The target is a phage protein.

Target sequence: MSVINVTMEELHEKLSKCIAGERLLIDQDGNRFSARIQHVGMTGVKVIPETDIKNSTHEPGDVEGTTVPYEDIWELEVKGVVYSRLFDKA

Starting minibinder sequence: SNMSEPERREWLMRQAMKPILRALKKVDKGQMSVGGLLKVQAEAVQPLTADEIEILKNAFRGHAKKYPGVSEGDKAALVDNLERLRIAAAAQ

All structures and changes in binding described here are computed predictions, not measurements.

If the binder is given M13V, M17Y and R22Y, it is predicted to bind the target far worse. In helix 1, Val13 still meets target Phe87, Tyr17 still meets target Leu86 and Phe87, and position 22 still only grazes target Trp74. However, binder Leu56 loses Phe87, and binder His63 loses its hydrogen bond to the Leu86 backbone. The fit around this target loop may be disturbed, though no single swap can be blamed. The starting sequence remains the working design, the best so far and the basis for the next mutant.

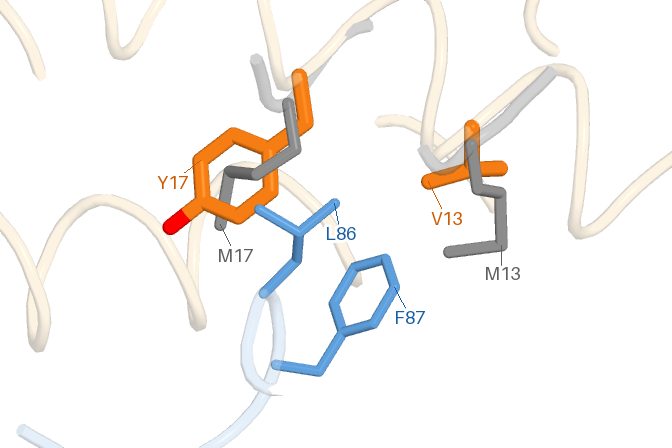
M17Y and M13V beside target Leu86 and Phe87, with old side chains gray, new ones orange and target residues blue. Here and below, any dashes link polar atoms that lie close in one sampled model; the text goes by what most predictions agree on, which may be fewer bonds.

The M13I, R14N, L21F mutant is predicted to be a far worse binder than the working design. These helix 1 positions originally reach target Phe87 (Met13), Val3, Leu86 and Glu75 (Arg14), and Trp74 (Leu21). The mutant cannot be placed reliably on the target, so its contacts offer no explanation, and it is dropped.

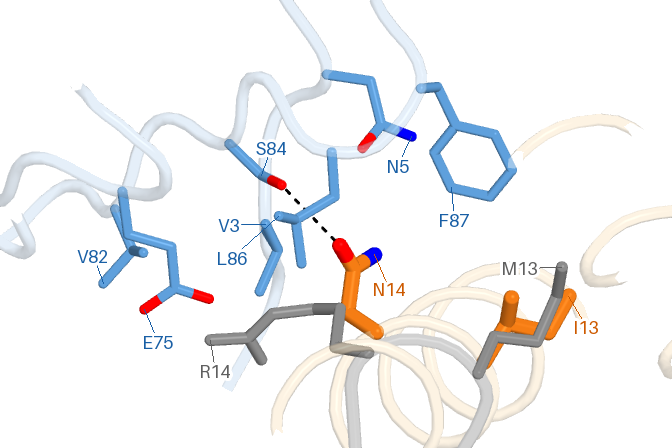
R14N and M13I with target Val3, Glu75, Leu86, Phe87 and nearby residues.

L38M makes little difference to predicted binding. Neither side chain at this helix 2 position touches the target consistently, and Leu38 is retained.

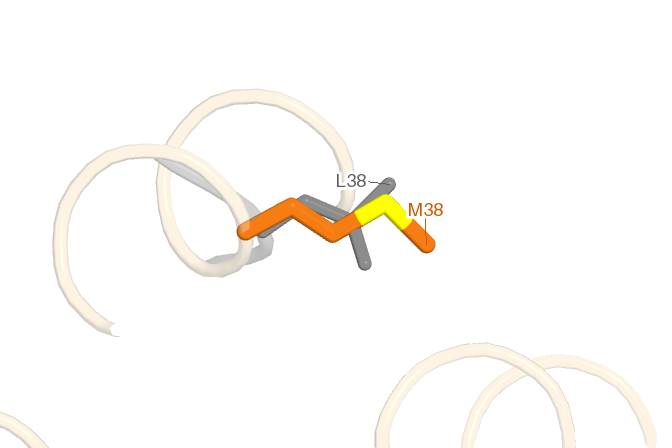
L38M, with no target residue near enough to draw.

E10Q leaves the binder with stronger predicted binding. In helix 1, Glu10 hydrogen-bonds to target Asn5, whereas Gln10 lies against target Val3 and hydrogen-bonds to its backbone. A neutral side chain may settle more easily than a charged one beside this hydrophobic strand residue. The swap enters the working design.

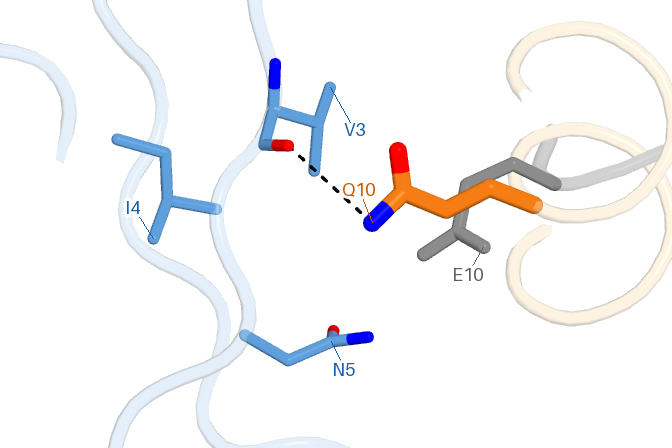
E10Q with target Val3, Ile4 and Asn5.

In this binder, R14Y sharply reduces predicted binding. Arg14 rests against target Val3 and Leu86 and forms a salt bridge with Glu75. Tyr14 keeps Val3, reaches Ser84 and Phe87 and hydrogen-bonds to Asn5, but gives up Leu86 and the bridge, while binder Gln10 stops packing against Val3. The new contacts apparently fail to repay these losses, and Arg14 stays.

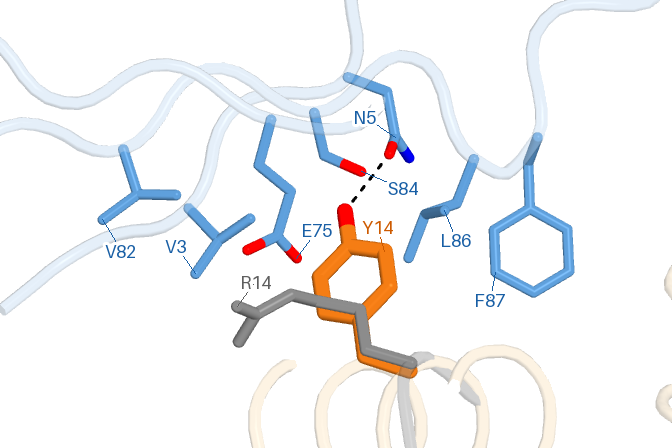
R14Y with target Val3, Asn5, Glu75, Ser84, Leu86 and Phe87 among the residues drawn.

Given I55M, the binder is expected to bind about as before. Both side chains at this helix 3 position only brush target Phe87, and the swap is not kept.

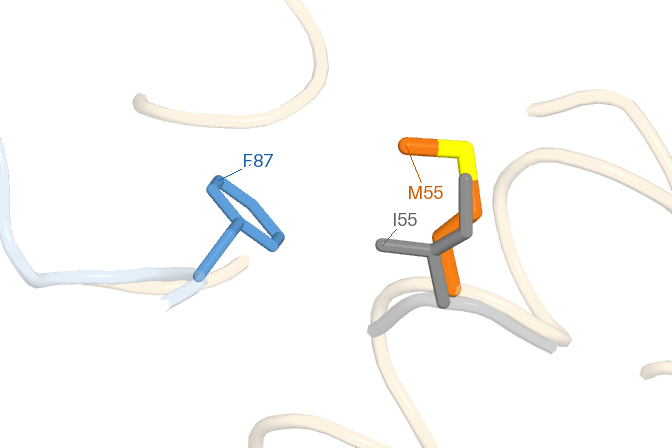
I55M beside target Phe87.

The L21V mutant is modelled as a worse binder than the working design. Val21 still touches target Trp74, but the shorter, branched side chain probably covers the ring less well than leucine. Elsewhere, binder His63 gains packing with target Leu86 and Gln10 loses it with Val3. Leu21 is retained.

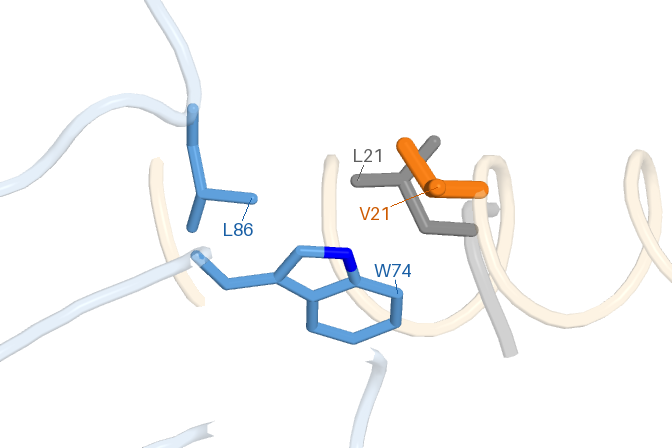
L21V with target Trp74 and Leu86.

Together, R14M, L21V and L56F make predicted binding far worse. They alter the binder's salt bridge partner for target Glu75 and its contacts with Trp74 and Phe87, and no trustworthy bound arrangement emerges. L21V is unfavorable alone, but each swap's share here is unknown. None is kept.

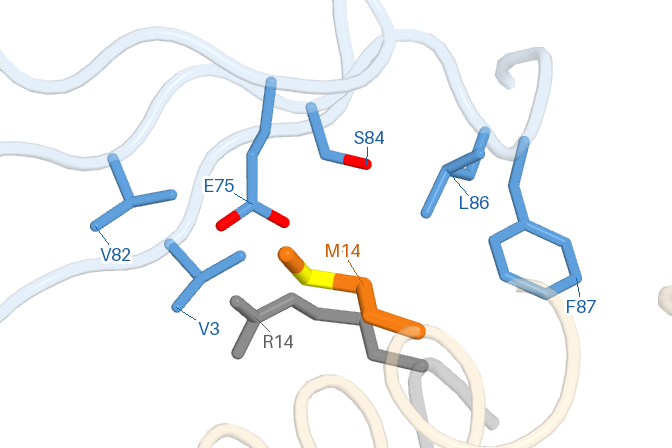
R14M with target Val3, Glu75, Leu86 and nearby residues.

R14N, K25Y and Y67Q leave the binder much weaker in the prediction. Asn14 touches target Leu86 and hydrogen-bonds to Ser84, but loses Val3 and Glu75, and binder Gln10 also loses its Val3 packing. Lys25 hydrogen-bonds to the backbone of target Asp29; Tyr25 also bonds to Asp29 and lies against it and Trp74. Loop position 67 has no lasting target contact either way. Although binder Lys66 gains a salt bridge with target Glu71, the losses around position 14 may dominate. The mutant is dropped.

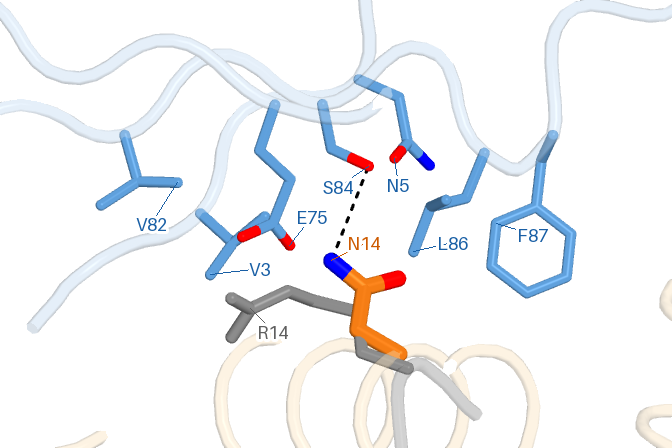
R14N with target Val3, Glu75, Ser84, Leu86 and nearby residues.

In this binder, R14I reduces predicted binding. Ile14 touches target Val3 and Phe87 but loses Leu86 and cannot pair with Glu75. Binder Gln10 trades Val3 packing for a hydrogen bond to target Asn5, and binder Glu7 bonds to target Ser2. Hydrophobic contact alone seems not to replace arginine, which stays.

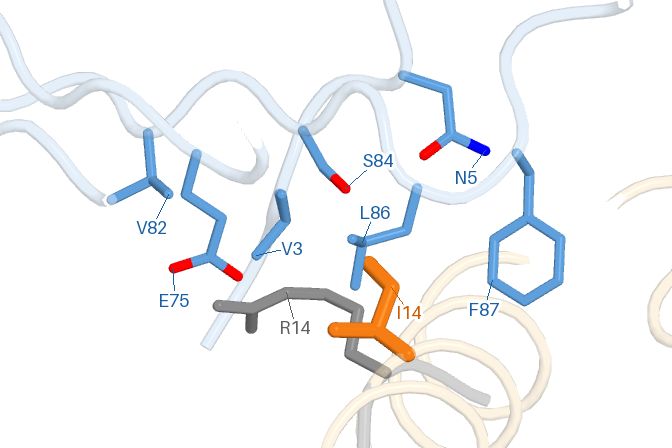
R14I with target Val3, Glu75, Leu86, Phe87 and nearby residues.

If the binder is given R14Q, it is predicted to bind worse. Gln14 keeps target Leu86 and hydrogen-bonds to Glu75, and binder Gln10 adds a bond to target Asn5. The neutral amide nevertheless lacks arginine's charge pairing and its reach to Val3, which may explain the decline. The working design is unchanged.

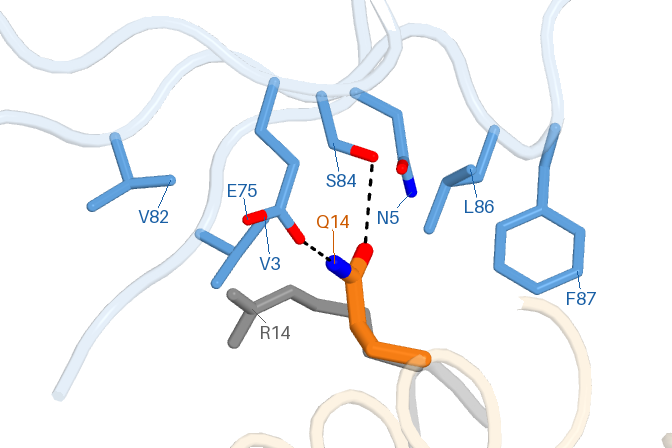
R14Q with target Val3, Asn5, Glu75, Leu86 and nearby residues.

The R14H, L21M, A59R mutant is predicted to be about as good a binder as the working design. His14 loses target Glu75 and Leu86, but touches Val3 and Ser84 and hydrogen-bonds to the latter. Met21 keeps target Trp74, and Arg59 in helix 3 keeps Phe87. Binder Trp11 takes up Val3 packing as Gln10 loses it, His63 settles against Leu86, and Lys66 no longer sits near the like charge of target Arg85. The Glu75 bridge thus appears dispensable in this combination, though the source of compensation is unresolved. These swaps are not adopted.

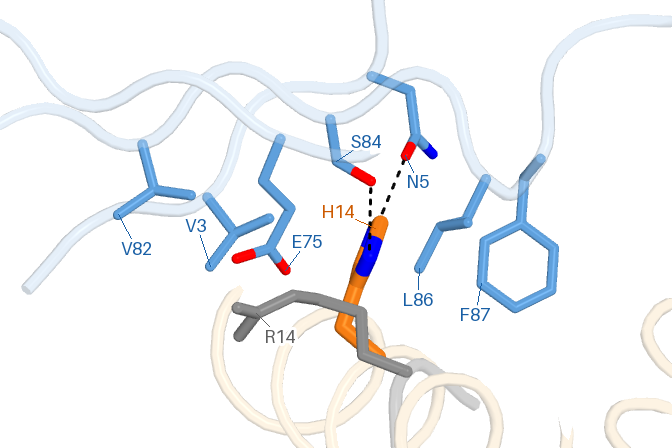
R14H with target Val3, Glu75, Ser84, Leu86 and nearby residues.

K18L, P19K and G69K together improve predicted binding. In helix 1, Lys18 touches target Leu86 and forms a salt bridge with Glu75; Leu18 gives up the bridge but spans Leu86 and Trp74. Positions 19 and 69 make no persistent target contact before or after. Leucine plausibly suits this hydrophobic patch while Arg14 still pairs with Glu75, and removing Pro19 may steady the helix, but the effects are not separated. All three swaps enter the working design.

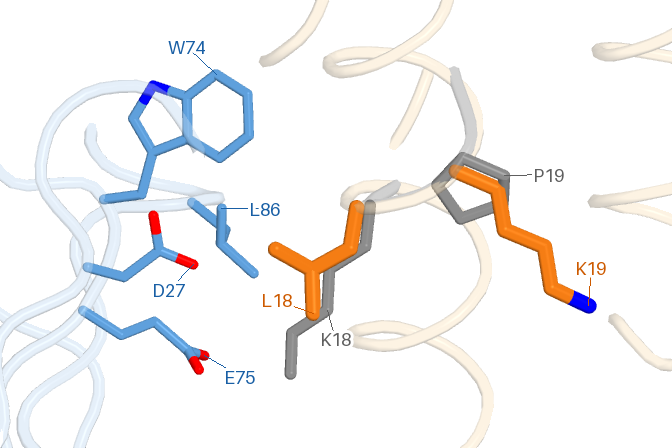
K18L and P19K with target Asp27, Trp74, Glu75 and Leu86.

L56T leaves predicted binding about equal. Leu56 in helix 3 rests against target Phe87, which the smaller Thr56 hardly reaches. Binder Ile55 now meets the ring and may compensate. Leu56 is retained.

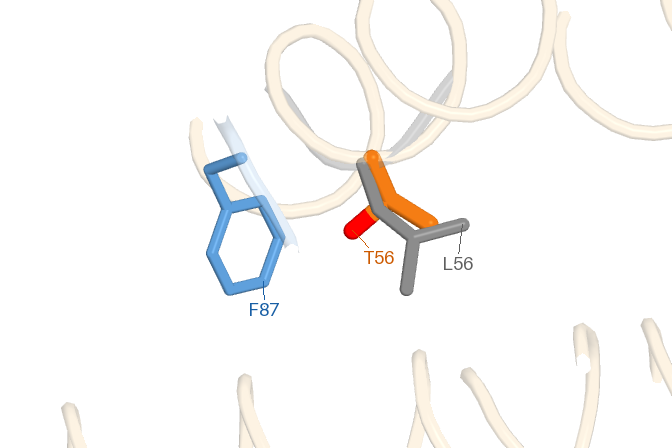
L56T beside target Phe87.

In this binder, L21Y does not appreciably alter predicted binding. Tyr21 keeps target Trp74, adds Leu86 and hydrogen-bonds to the Leu86 backbone, while binder His63 loses its own bond to that backbone. The gain and loss may cancel, and Leu21 stays.

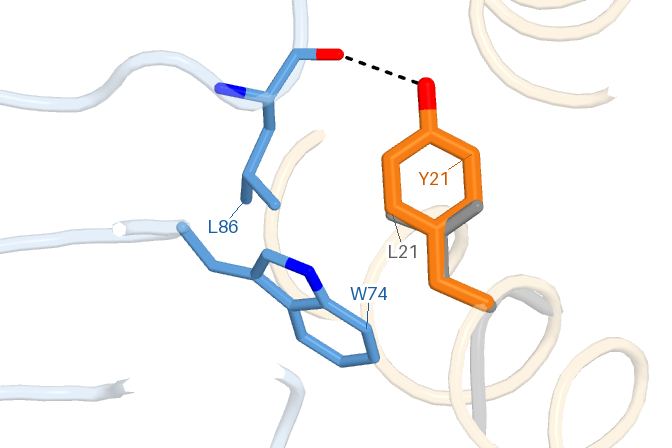
L21Y with target Trp74 and Leu86.

Given Q10I, the binder is expected to bind much as before. Ile10 keeps the packing with target Val3 but not the backbone hydrogen bond. This suggests that a neutral side chain against Val3 matters more than the bond itself. Gln10 is retained.

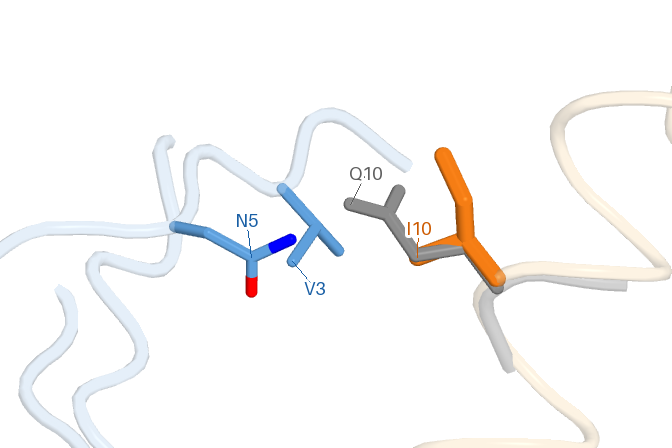
Q10I with target Val3 and Asn5.

The L18Y, I55M, L56R mutant is predicted to be a far worse binder than the working design. Tyr18 keeps target Trp74 and Leu86 and adds packing and hydrogen bonds with Asp27 and Glu75. Met55 only skims target Phe87, while Arg56 lies against it. Binder His63 gains a bond to the target Arg85 backbone, and Lys66 exchanges its closeness to the Arg85 charge for salt bridges with target Asp29 and Asp72. These richer contacts do not explain the decline. I55M alone has little effect on an earlier design, so bulk at 18 or charge at 56 may be responsible. The mutant is dropped.

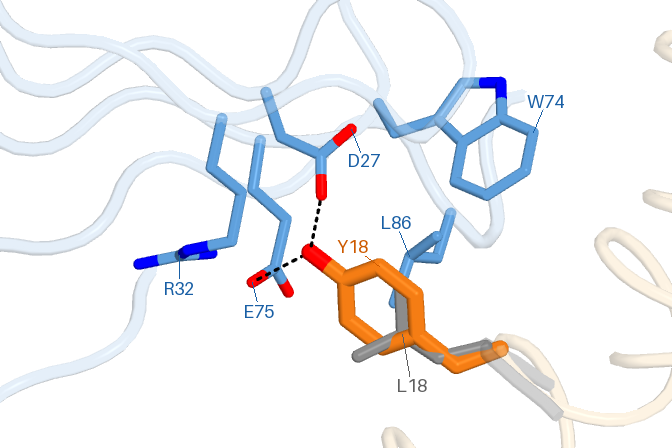
L18Y with target Asp27, Arg32, Trp74, Glu75 and Leu86.

The best design overall carries E10Q, K18L, P19K and G69K. It is predicted to bind far better than the starting design, and its interface is modelled with confidence.

Final sequence: SNMSEPERRQWLMRQAMLKILRALKKVDKGQMSVGGLLKVQAEAVQPLTADEIEILKNAFRGHAKKYPKVSEGDKAALVDNLERLRIAAAAQ

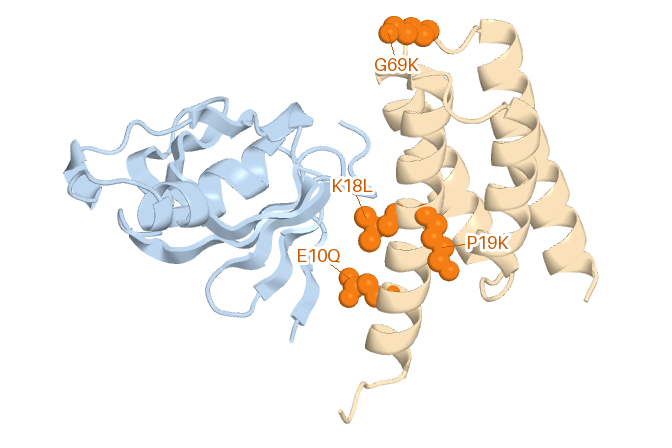
The final complex, with the target pale blue, the binder pale orange and side chains that differ from the start as orange spheres.

The predictions favor a binder that covers target Trp74, Leu86 and Phe87 with largely hydrophobic side chains from helices 1 and 3. Binder Met13, Met17, Leu56 and Ala59 surround Phe87, Met17 and Leu18 cover Leu86, and Leu18, Leu21 and Arg22 meet Trp74. Position 21 does best with leucine or the larger tyrosine, while position 56 tolerates threonine. Binder His63 and Lys25 add hydrogen bonds to the target backbone at Leu86 and Asp29.

At binder position 14 the predictions favor arginine, which combines packing against target Val3 and Leu86 with a salt bridge to Glu75; histidine matches it only in a mutant with other swaps. Position 10 prefers a neutral residue against Val3, either glutamine or isoleucine. The models argue against glutamate at 10, against tyrosine, isoleucine or glutamine at 14, against shortening Leu21 to valine, and against assuming that more contacts mean tighter predicted binding.